# Designing a minibinder against a HicB-like antitoxin

The target is a HicB-like antitoxin domain-containing protein from the Patescibacteria group.

Target sequence: MELNLSYSLPVTIFKEGDAFVAYSPALDLSTAGLSEQDAKRMFEEATQLFFEELAEMGTTESVLTDLGWEKEAGVFQPPMVVQQSMMQVRV

Starting binder sequence: EEEEEFYVLRIRASKGRREEMLQLFLALLARLAADEDVVIVEAVEVNLGGGDAEYVLAFYRRRRRRER

Co-folded model of the target and the binder:
Amino acid sequence: MELNLSYSLPVTIFKEGDAFVAYSPALDLSTAGLSEQDAKRMFEEATQLFFEELAEMGTTESVLTDLGWEKEAGVFQPPMVVQQSMMQVRV
Amino acid sequence: EEEEEFYVLRIRASKGRREEMLQLFLALLARLAADEDVVIVEAVEVNLGGGDAEYVLAFYRRRRRRER
């Protein structure tokens, strides 16, 4: 087993029209639902399935490496979150 | 009375993991298609250029009534 039992992943939740979207760059995966809670719950379910299927296919290392994860002492660690911010941009 | 919840799942696949993400997408689709509480609305591969793709799965799922 090259994974921890759980991870704390960066997830941004934002609104698109009447829907809520949960996105994580660590997996490059998003889920949407009609409430914030629905989007979060689906994201948790999708993440569990993501890792389950990678393990079944035997592709965990190649996929996580491509997503920027690194092995440290034989265990994958997600990309480090250095900063999250709101930036003012001119249009 | 039953409630239906609408969900969209998007898997973004760079060129380097595209085959693996396609297999993941197909596995998720098969799992959902076998679920009696799920109605699949859309299941597509979107080519993004440069070998990148996005896999999109939209579906309704019936929430089971909670007992008290």

Every structure and outcome here comes from computed models, not from measurement.

## The binder's loop and its neighbors

What affinity change should we expect from R17M with E67R? The binder's loop residue R17 forms salt bridges with target D28 and D66 and rests against L67, while its E67 has no steady contact. The prediction is a decrease. M17 lies against target S62, V63 and D66, but a neutral side chain cannot form salt bridges, which may explain the loss. R67 makes no steady contact either, and the starting design remains the incumbent.

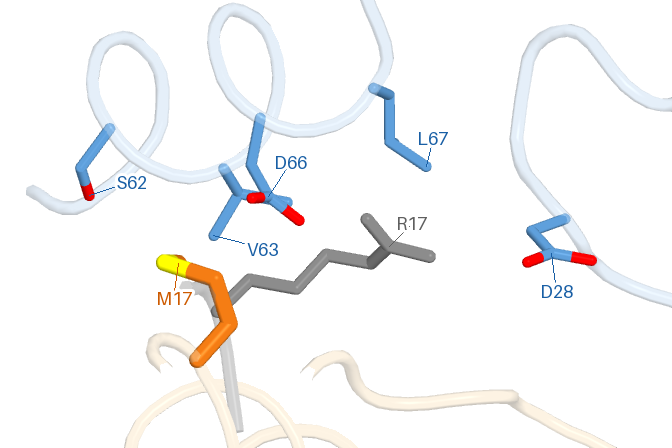
R17M beside target D28, S62, V63, D66 and L67, with the old side chain gray, the new one orange and target residues blue. The close-ups each come from a single predicted structure, whose polar contacts are dashed; the text counts only contacts that most of the models share.

Suppose R17M comes with V8R, Q23E and L28A. Binder V8 hydrogen-bonds to target A32, backbone to backbone, while Q23 touches target M57 and L28 touches target L49. Should we prioritize this mutant? No, predicted binding falls. R8 and E23 keep the old contacts, but the salt bridges at 17 are gone and A28 hardly reaches L49. New contacts elsewhere apparently do not compensate.

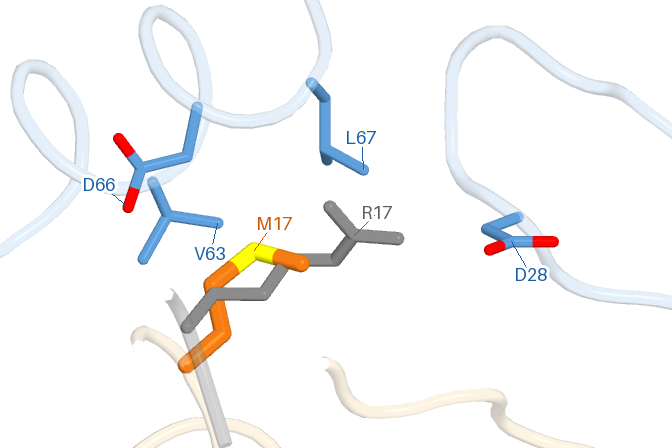
R17M with target D28, V63, D66 and L67.

Now take V8I and Q23E, at the same contacts with target A32 and M57. Which way does binding move? Sharply downward in the prediction, with no reliable bound arrangement. Both positions kept their contacts in the previous mutant, which also carried Q23E, so the contacts do not explain this.

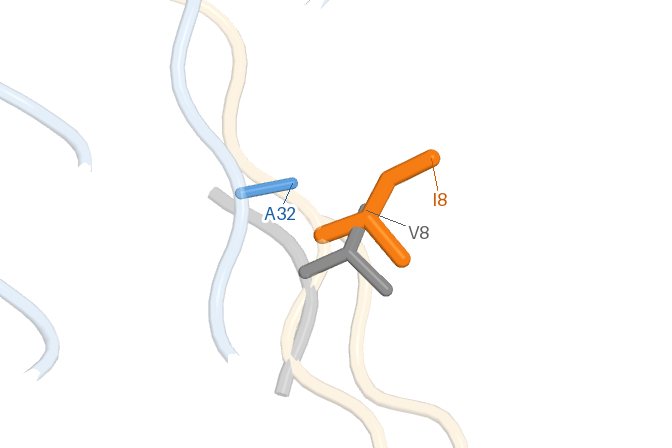
V8I with target A32.

## The helix and first strand

Binder L28 leans on target L49, and A58, in the third strand, has no steady contact. Do L28I and A58P make the binder less effective? Yes, much less, by prediction. I28 still meets L49 and P58 stays off the target, but binder M21 loses target F50. Proline lacks a backbone NH and may disturb its strand, though the mutations are not tested apart.

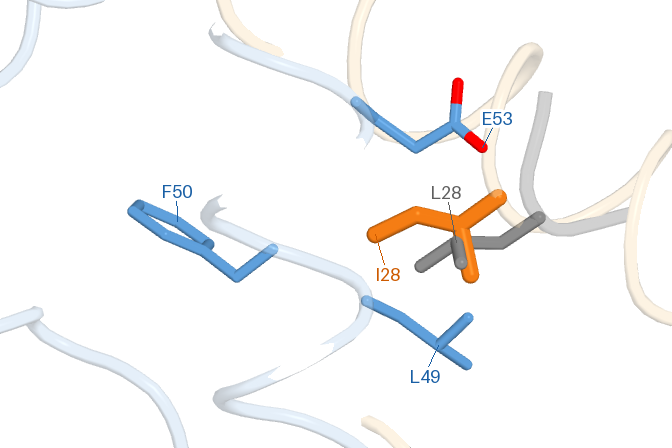
L28I with target L49, F50 and E53.

Binder E5 pairs with target R41 while sitting near the like-charged D38, and binder S14 hydrogen-bonds to target D66. True or false: with E5M and S14R, the binder falls short of the incumbent? True, predicted binding is far weaker. M5 only grazes target L34 and D38. R14 forms a salt bridge with target D28, but binder R12 loses its backbone hydrogen bond to that residue, suggesting that the strand pairing frays.

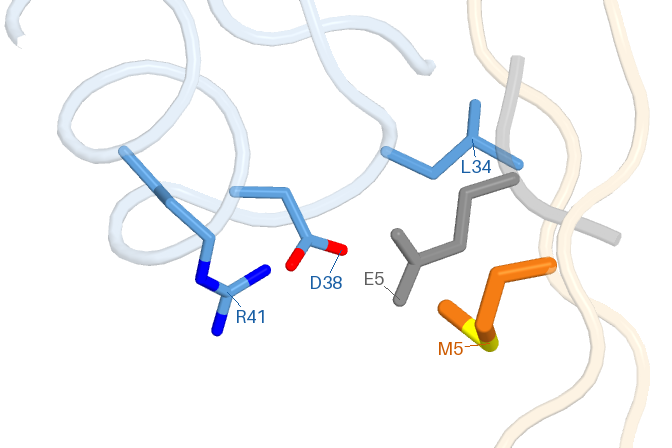
E5M with target L34, D38 and R41.

Would I11A, S14K, L24I and R31W hurt binding? Binder I11 brushes target D28 and L29, S14 bonds to D66, L24 sits against F50 and E53, and R31 touches L49 and pairs with E52 and E53. Yes, they are predicted to hurt badly, and the model cannot place the binder with confidence. Tryptophan cannot replace R31's salt bridges, but any of the four mutations could contribute.

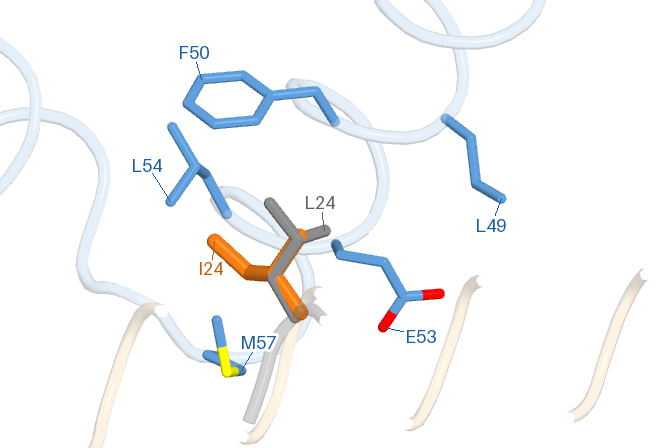
L24I with target L49, F50, E53, L54 and M57.

What change in affinity do we expect from L9Q with L24I? Binder L9 rests on target L29, and L24 on target F50 and E53. A large decrease is predicted, with no dependable complex. Glutamine brings a polar amide to a nonpolar contact, plausibly a costly thing to bury.

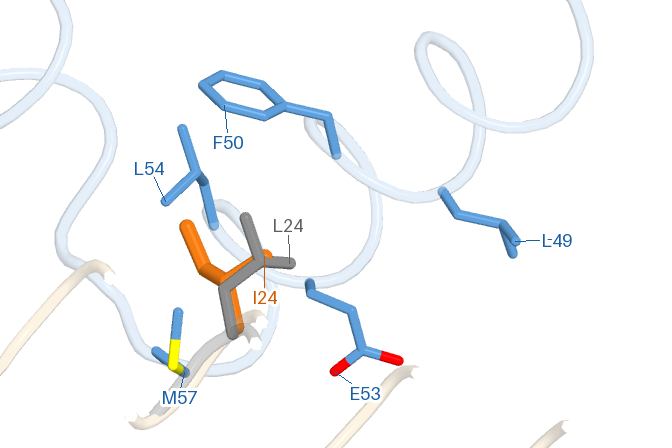
L24I overlaid on the incumbent's pose, with target L49, F50, E53, L54 and M57.

Next come Y7E, R17G, M21K and L32F. Binder Y7 covers target D38 and M42, R17 pairs with D28 and D66, M21 meets F50 and V63, and L32 has no steady partner. Is this a mutant to prioritize? No, predicted binding drops steeply. K21 pairs with target D28 and F32 reaches M42, but E7 puts negative charge beside D38 and G17 forfeits the salt bridges. Binder R12's backbone bond is lost too. Repulsion and a loosened strand probably outweigh the gains.

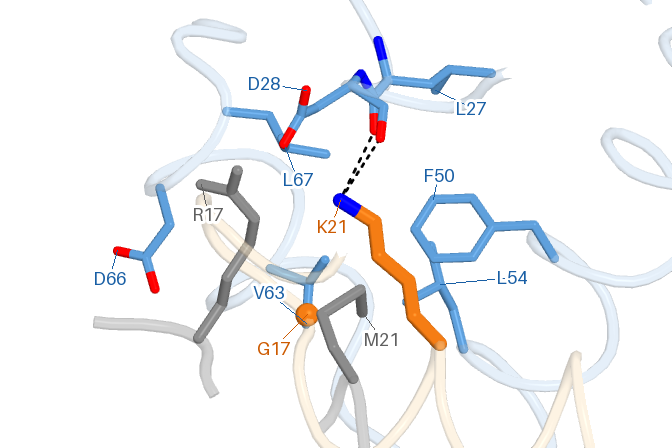
M21K and R17G with target L27, D28, F50, L54, V63, D66 and L67.

In which direction do L9F, I11L, L24F and A27L take binding? Binder L9 and I11 face target L29, while L24 touches F50 and, along with A27, E53. Far downward, the model predicts, and it finds no convincing placement. Three of the new side chains are larger, so crowding is a reasonable guess.

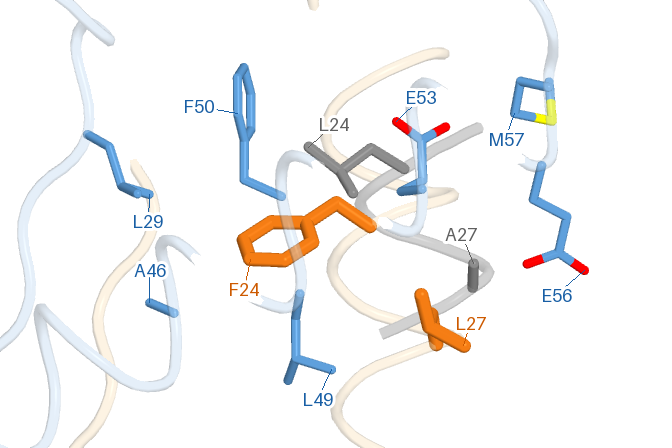
L24F and A27L with target L29, A46, L49, F50, E53, E56 and M57.

## The charged edges

Consider F6L, Y7M, G16R and R31N. Binder F6 skims target A32 through L34, Y7 covers D38 and M42, G16 grazes D66, and R31 pairs with E52 and E53. Is the mutant less effective? Yes, it is predicted to be far less so. L6 and R16 make only faint contact, M7 keeps just M42, and N31 forms no salt bridges. Binder R12 also lets go of target D28, so the damage seems spread across the interface.

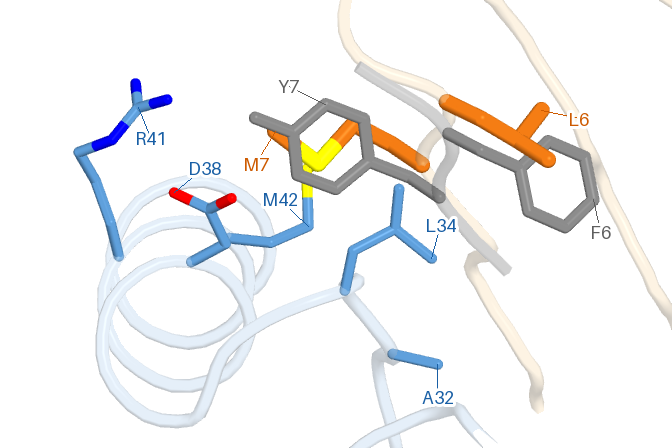
Y7M and F6L with target A32, L34, D38, R41 and M42.

Binder E5 pairs with target R41, R31 with E52 and E53, and R61 with E45, while F6 skims the target near L34. True or false: E5R, F6Y, R31F and R61M leave the binder worse than the incumbent? True, predicted binding is much poorer, and no trustworthy complex emerges. Removing the charged partners of so many target residues at once is a likely cause.

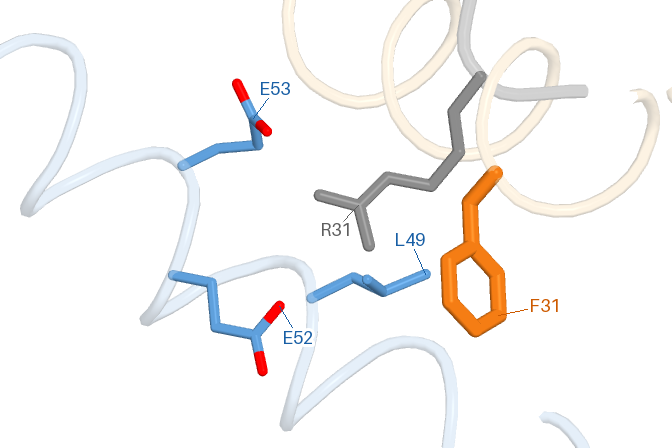
R31F with target L49, E52 and E53.

Would E5Q, Y7R, R12L and E20F hurt the binder's hold? Binder E5 pairs with target R41, Y7 covers D38 and M42, R12 bonds to D28's backbone, and E20 lies on T59 and V63. Yes, the predicted harm is large. Q5 loses contact, and R7 pairs with D38 but sits near the positive R41. F20 settles against target F50, E53, L54 and V63, yet the binder shifts, losing its backbone bonds to D28 and S30. The new packing may come at the strand pairing's expense.

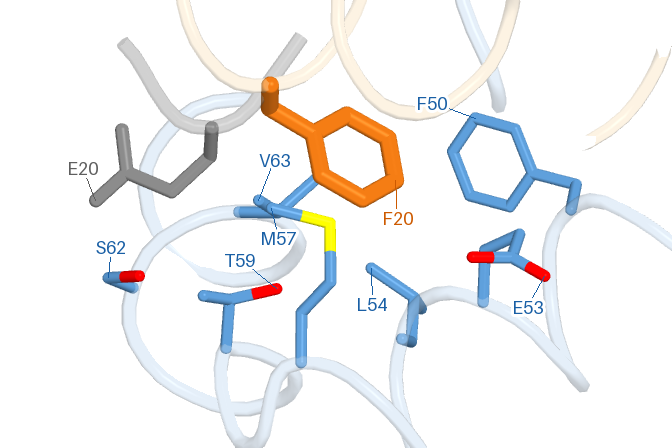
E20F with target F50, E53, L54, M57, T59, S62 and V63.

What should R17Q with Q23E do to affinity? Binder R17 pairs with target D28 and D66, and Q23 touches M57. We get a large predicted decrease and no credible docking. Both mutations make the binder more negative opposite an acidic surface, which may be the trouble.

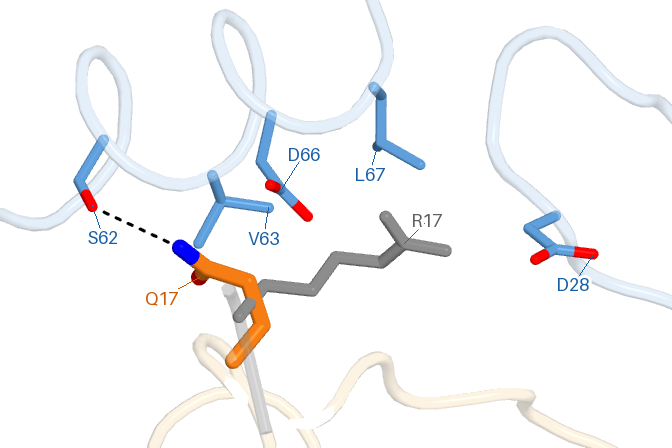
R17Q with target D28, S62, V63, D66 and L67.

## The nonpolar center

Should we give priority to E5W, L9V, R17G and L24I? The old side chains meet target R41, L29, the D28 and D66 pair, and F50 and E53, respectively. There is no particular reason to: predicted binding is about unchanged, and the incumbent stays. W5 and G17 give up salt bridges, while V9 meets target T31 and M42 and I24 adds L54. Better packing may offset the lost charge pairs. Evidently L24I can be tolerated, and R17 is not indispensable.

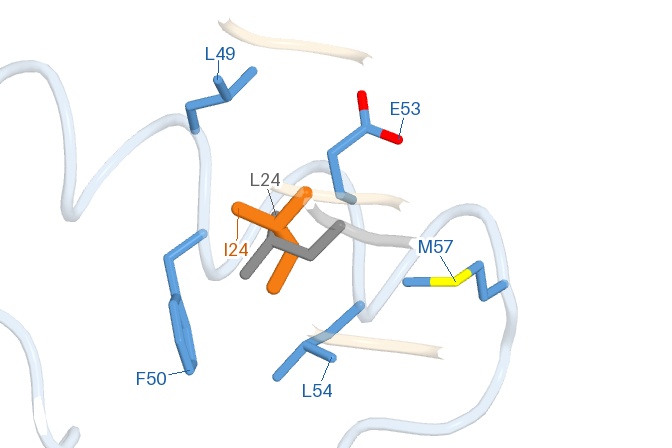
L24I with target L49, F50, E53, L54 and M57.

Which way does binding go with L9I and Q23R, where binder L9 touches target L29 and Q23 touches M57? Upward, in the prediction, and this mutant becomes the incumbent. I9 now nestles against target T31, M42 and A46, while R23 keeps M57. Like valine, isoleucine branches close to the backbone, which suits a strand and perhaps this pocket. R23's charge may also help near the acidic target helix, so neither mutation gets sole credit.

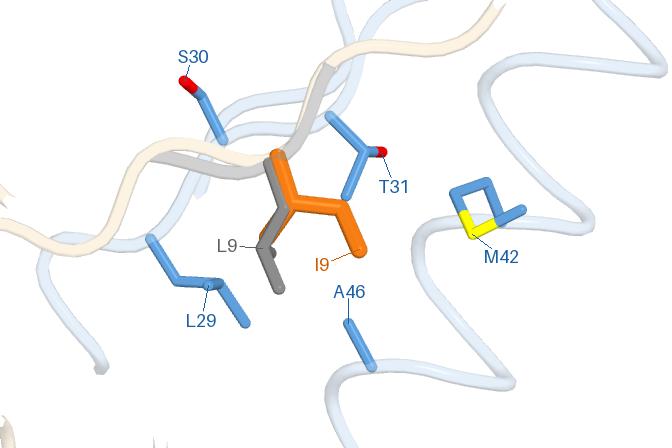
L9I with target L29, S30, T31, M42 and A46.

On that background, do G16R, L28I, L32F and N47P make the binder less effective? Binder G16 grazes target D66 and L28 touches L49, while L32 and N47 have no steady contact. No, it is predicted to be more effective, and all four carry forward. R16 lies against D66, I28 keeps L49, F32 covers target E45 and L49, and P47 stays off the target. Binder L24 also gains target L54. Broader packing is a plausible reason, though G16R, L28I and L32F each appeared in a poorer mutant, so their company matters.

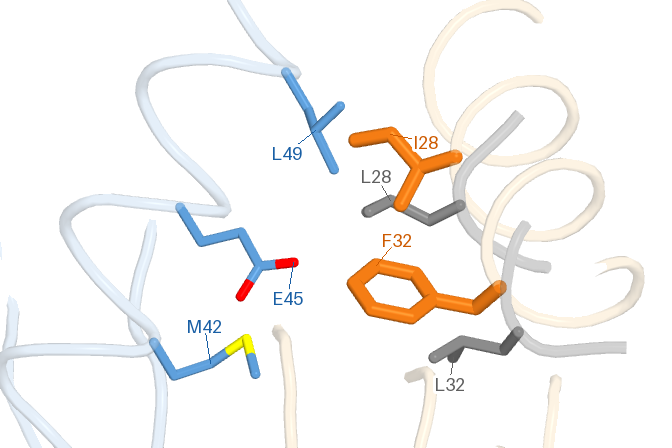
L32F and L28I with target M42, E45 and L49.

Binder I11 brushes target D28 and L29, R17 pairs with D28 and D66, L24 sits on F50, E53 and L54, and R61 pairs with E45. True or false: with I11Q, R17Q, L24E and R61I, the mutant trails the incumbent? True, by a wide predicted margin, and its position on the target is uncertain. E24 would press a negative charge against nonpolar residues and E53, probably compounding the loss of the arginines.

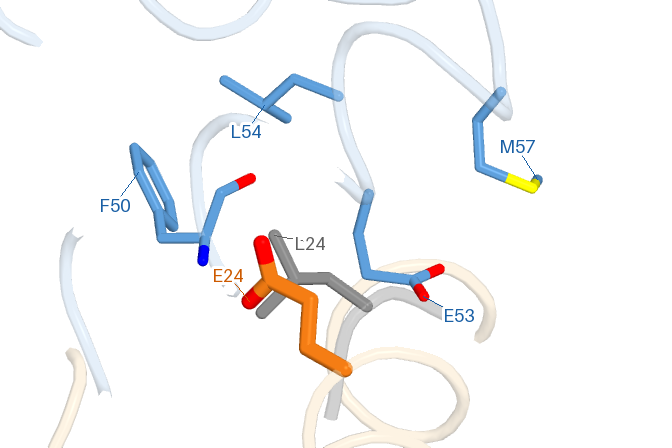
L24E with target F50, E53, L54 and M57.

## The strand edge and helix flank

Would R10E and I11V hurt? Binder R10 bonds to target S30 through the backbone, and I11 lightly touches D28 and L29. No, the prediction shows no real effect, and the incumbent stays. E10 keeps the bond, which needs no particular side chain, and V11 remains in light contact, now with target F50 too.

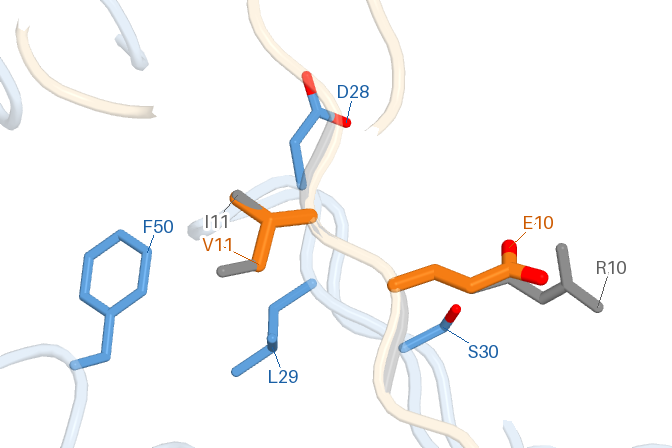
R10E and I11V with target D28, L29, S30 and F50.

What affinity change do we expect from S14N, R23W, A27R and E36P? Binder S14 bonds to target D66, R23 touches M57, A27 touches E53, and E36 has no steady contact. An increase is predicted, and the mutant becomes the incumbent. N14 keeps D66, W23 lies on M57, and P36 stays off the target. R27 packs against E53 and M57 and forms a salt bridge with E53. Binder R10 gains a salt bridge with target E16, and binder L24 reaches M57, although R31 leaves L49. Fuller coverage of M57 and added charge pairing may share the credit.

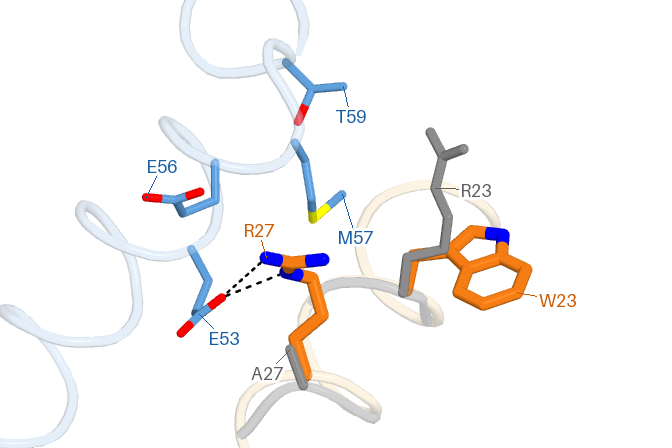
A27R and R23W with target E53, E56, M57 and T59.

## What this target wants from a binder

That last mutant is the best overall, with a confidently modelled interface and predicted binding far better than at the start. It carries L9I, S14N, G16R, Q23W, A27R, L28I, L32F, E36P and N47P.

Final binder sequence: EEEEEFYVIRIRANKRRREEMLWLFLRILARFAADPDVVIVEAVEVPLGGGDAEYVLAFYRRRRRRER

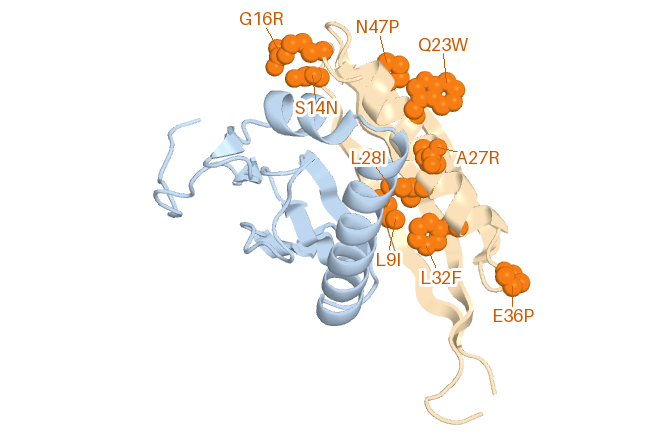
The final complex, with the target pale blue, the binder pale orange and side chains that differ from the start as orange spheres.

The predictions favor an intact strand pairing, with the backbones of binder positions 8, 10 and 12 bonded to target A32, S30 and D28. Beside it, they favor tyrosine at binder position 7, over target M42, and a branched nonpolar residue at 9, against M42 and A46.

Along the binder's helix, they favor nonpolar M21, W23, L24, I28 and F32 covering target L49, F50, L54, M57 and V63. Around that patch, arginine suits the target's acidic residues: binder 16 and 17 near D66 and D28, 27 and 31 near E53 and E52, and 61 near E45. A small polar residue at binder 14 keeps the hydrogen bond to target D66.

The predictions disfavor mutants with polar residues at binder 9 or 24, phenylalanine at both, glutamate at 7 or 23, proline at 58, or salt bridges removed without compensation. Because every mutation came with others, these are preferences inferred from combinations.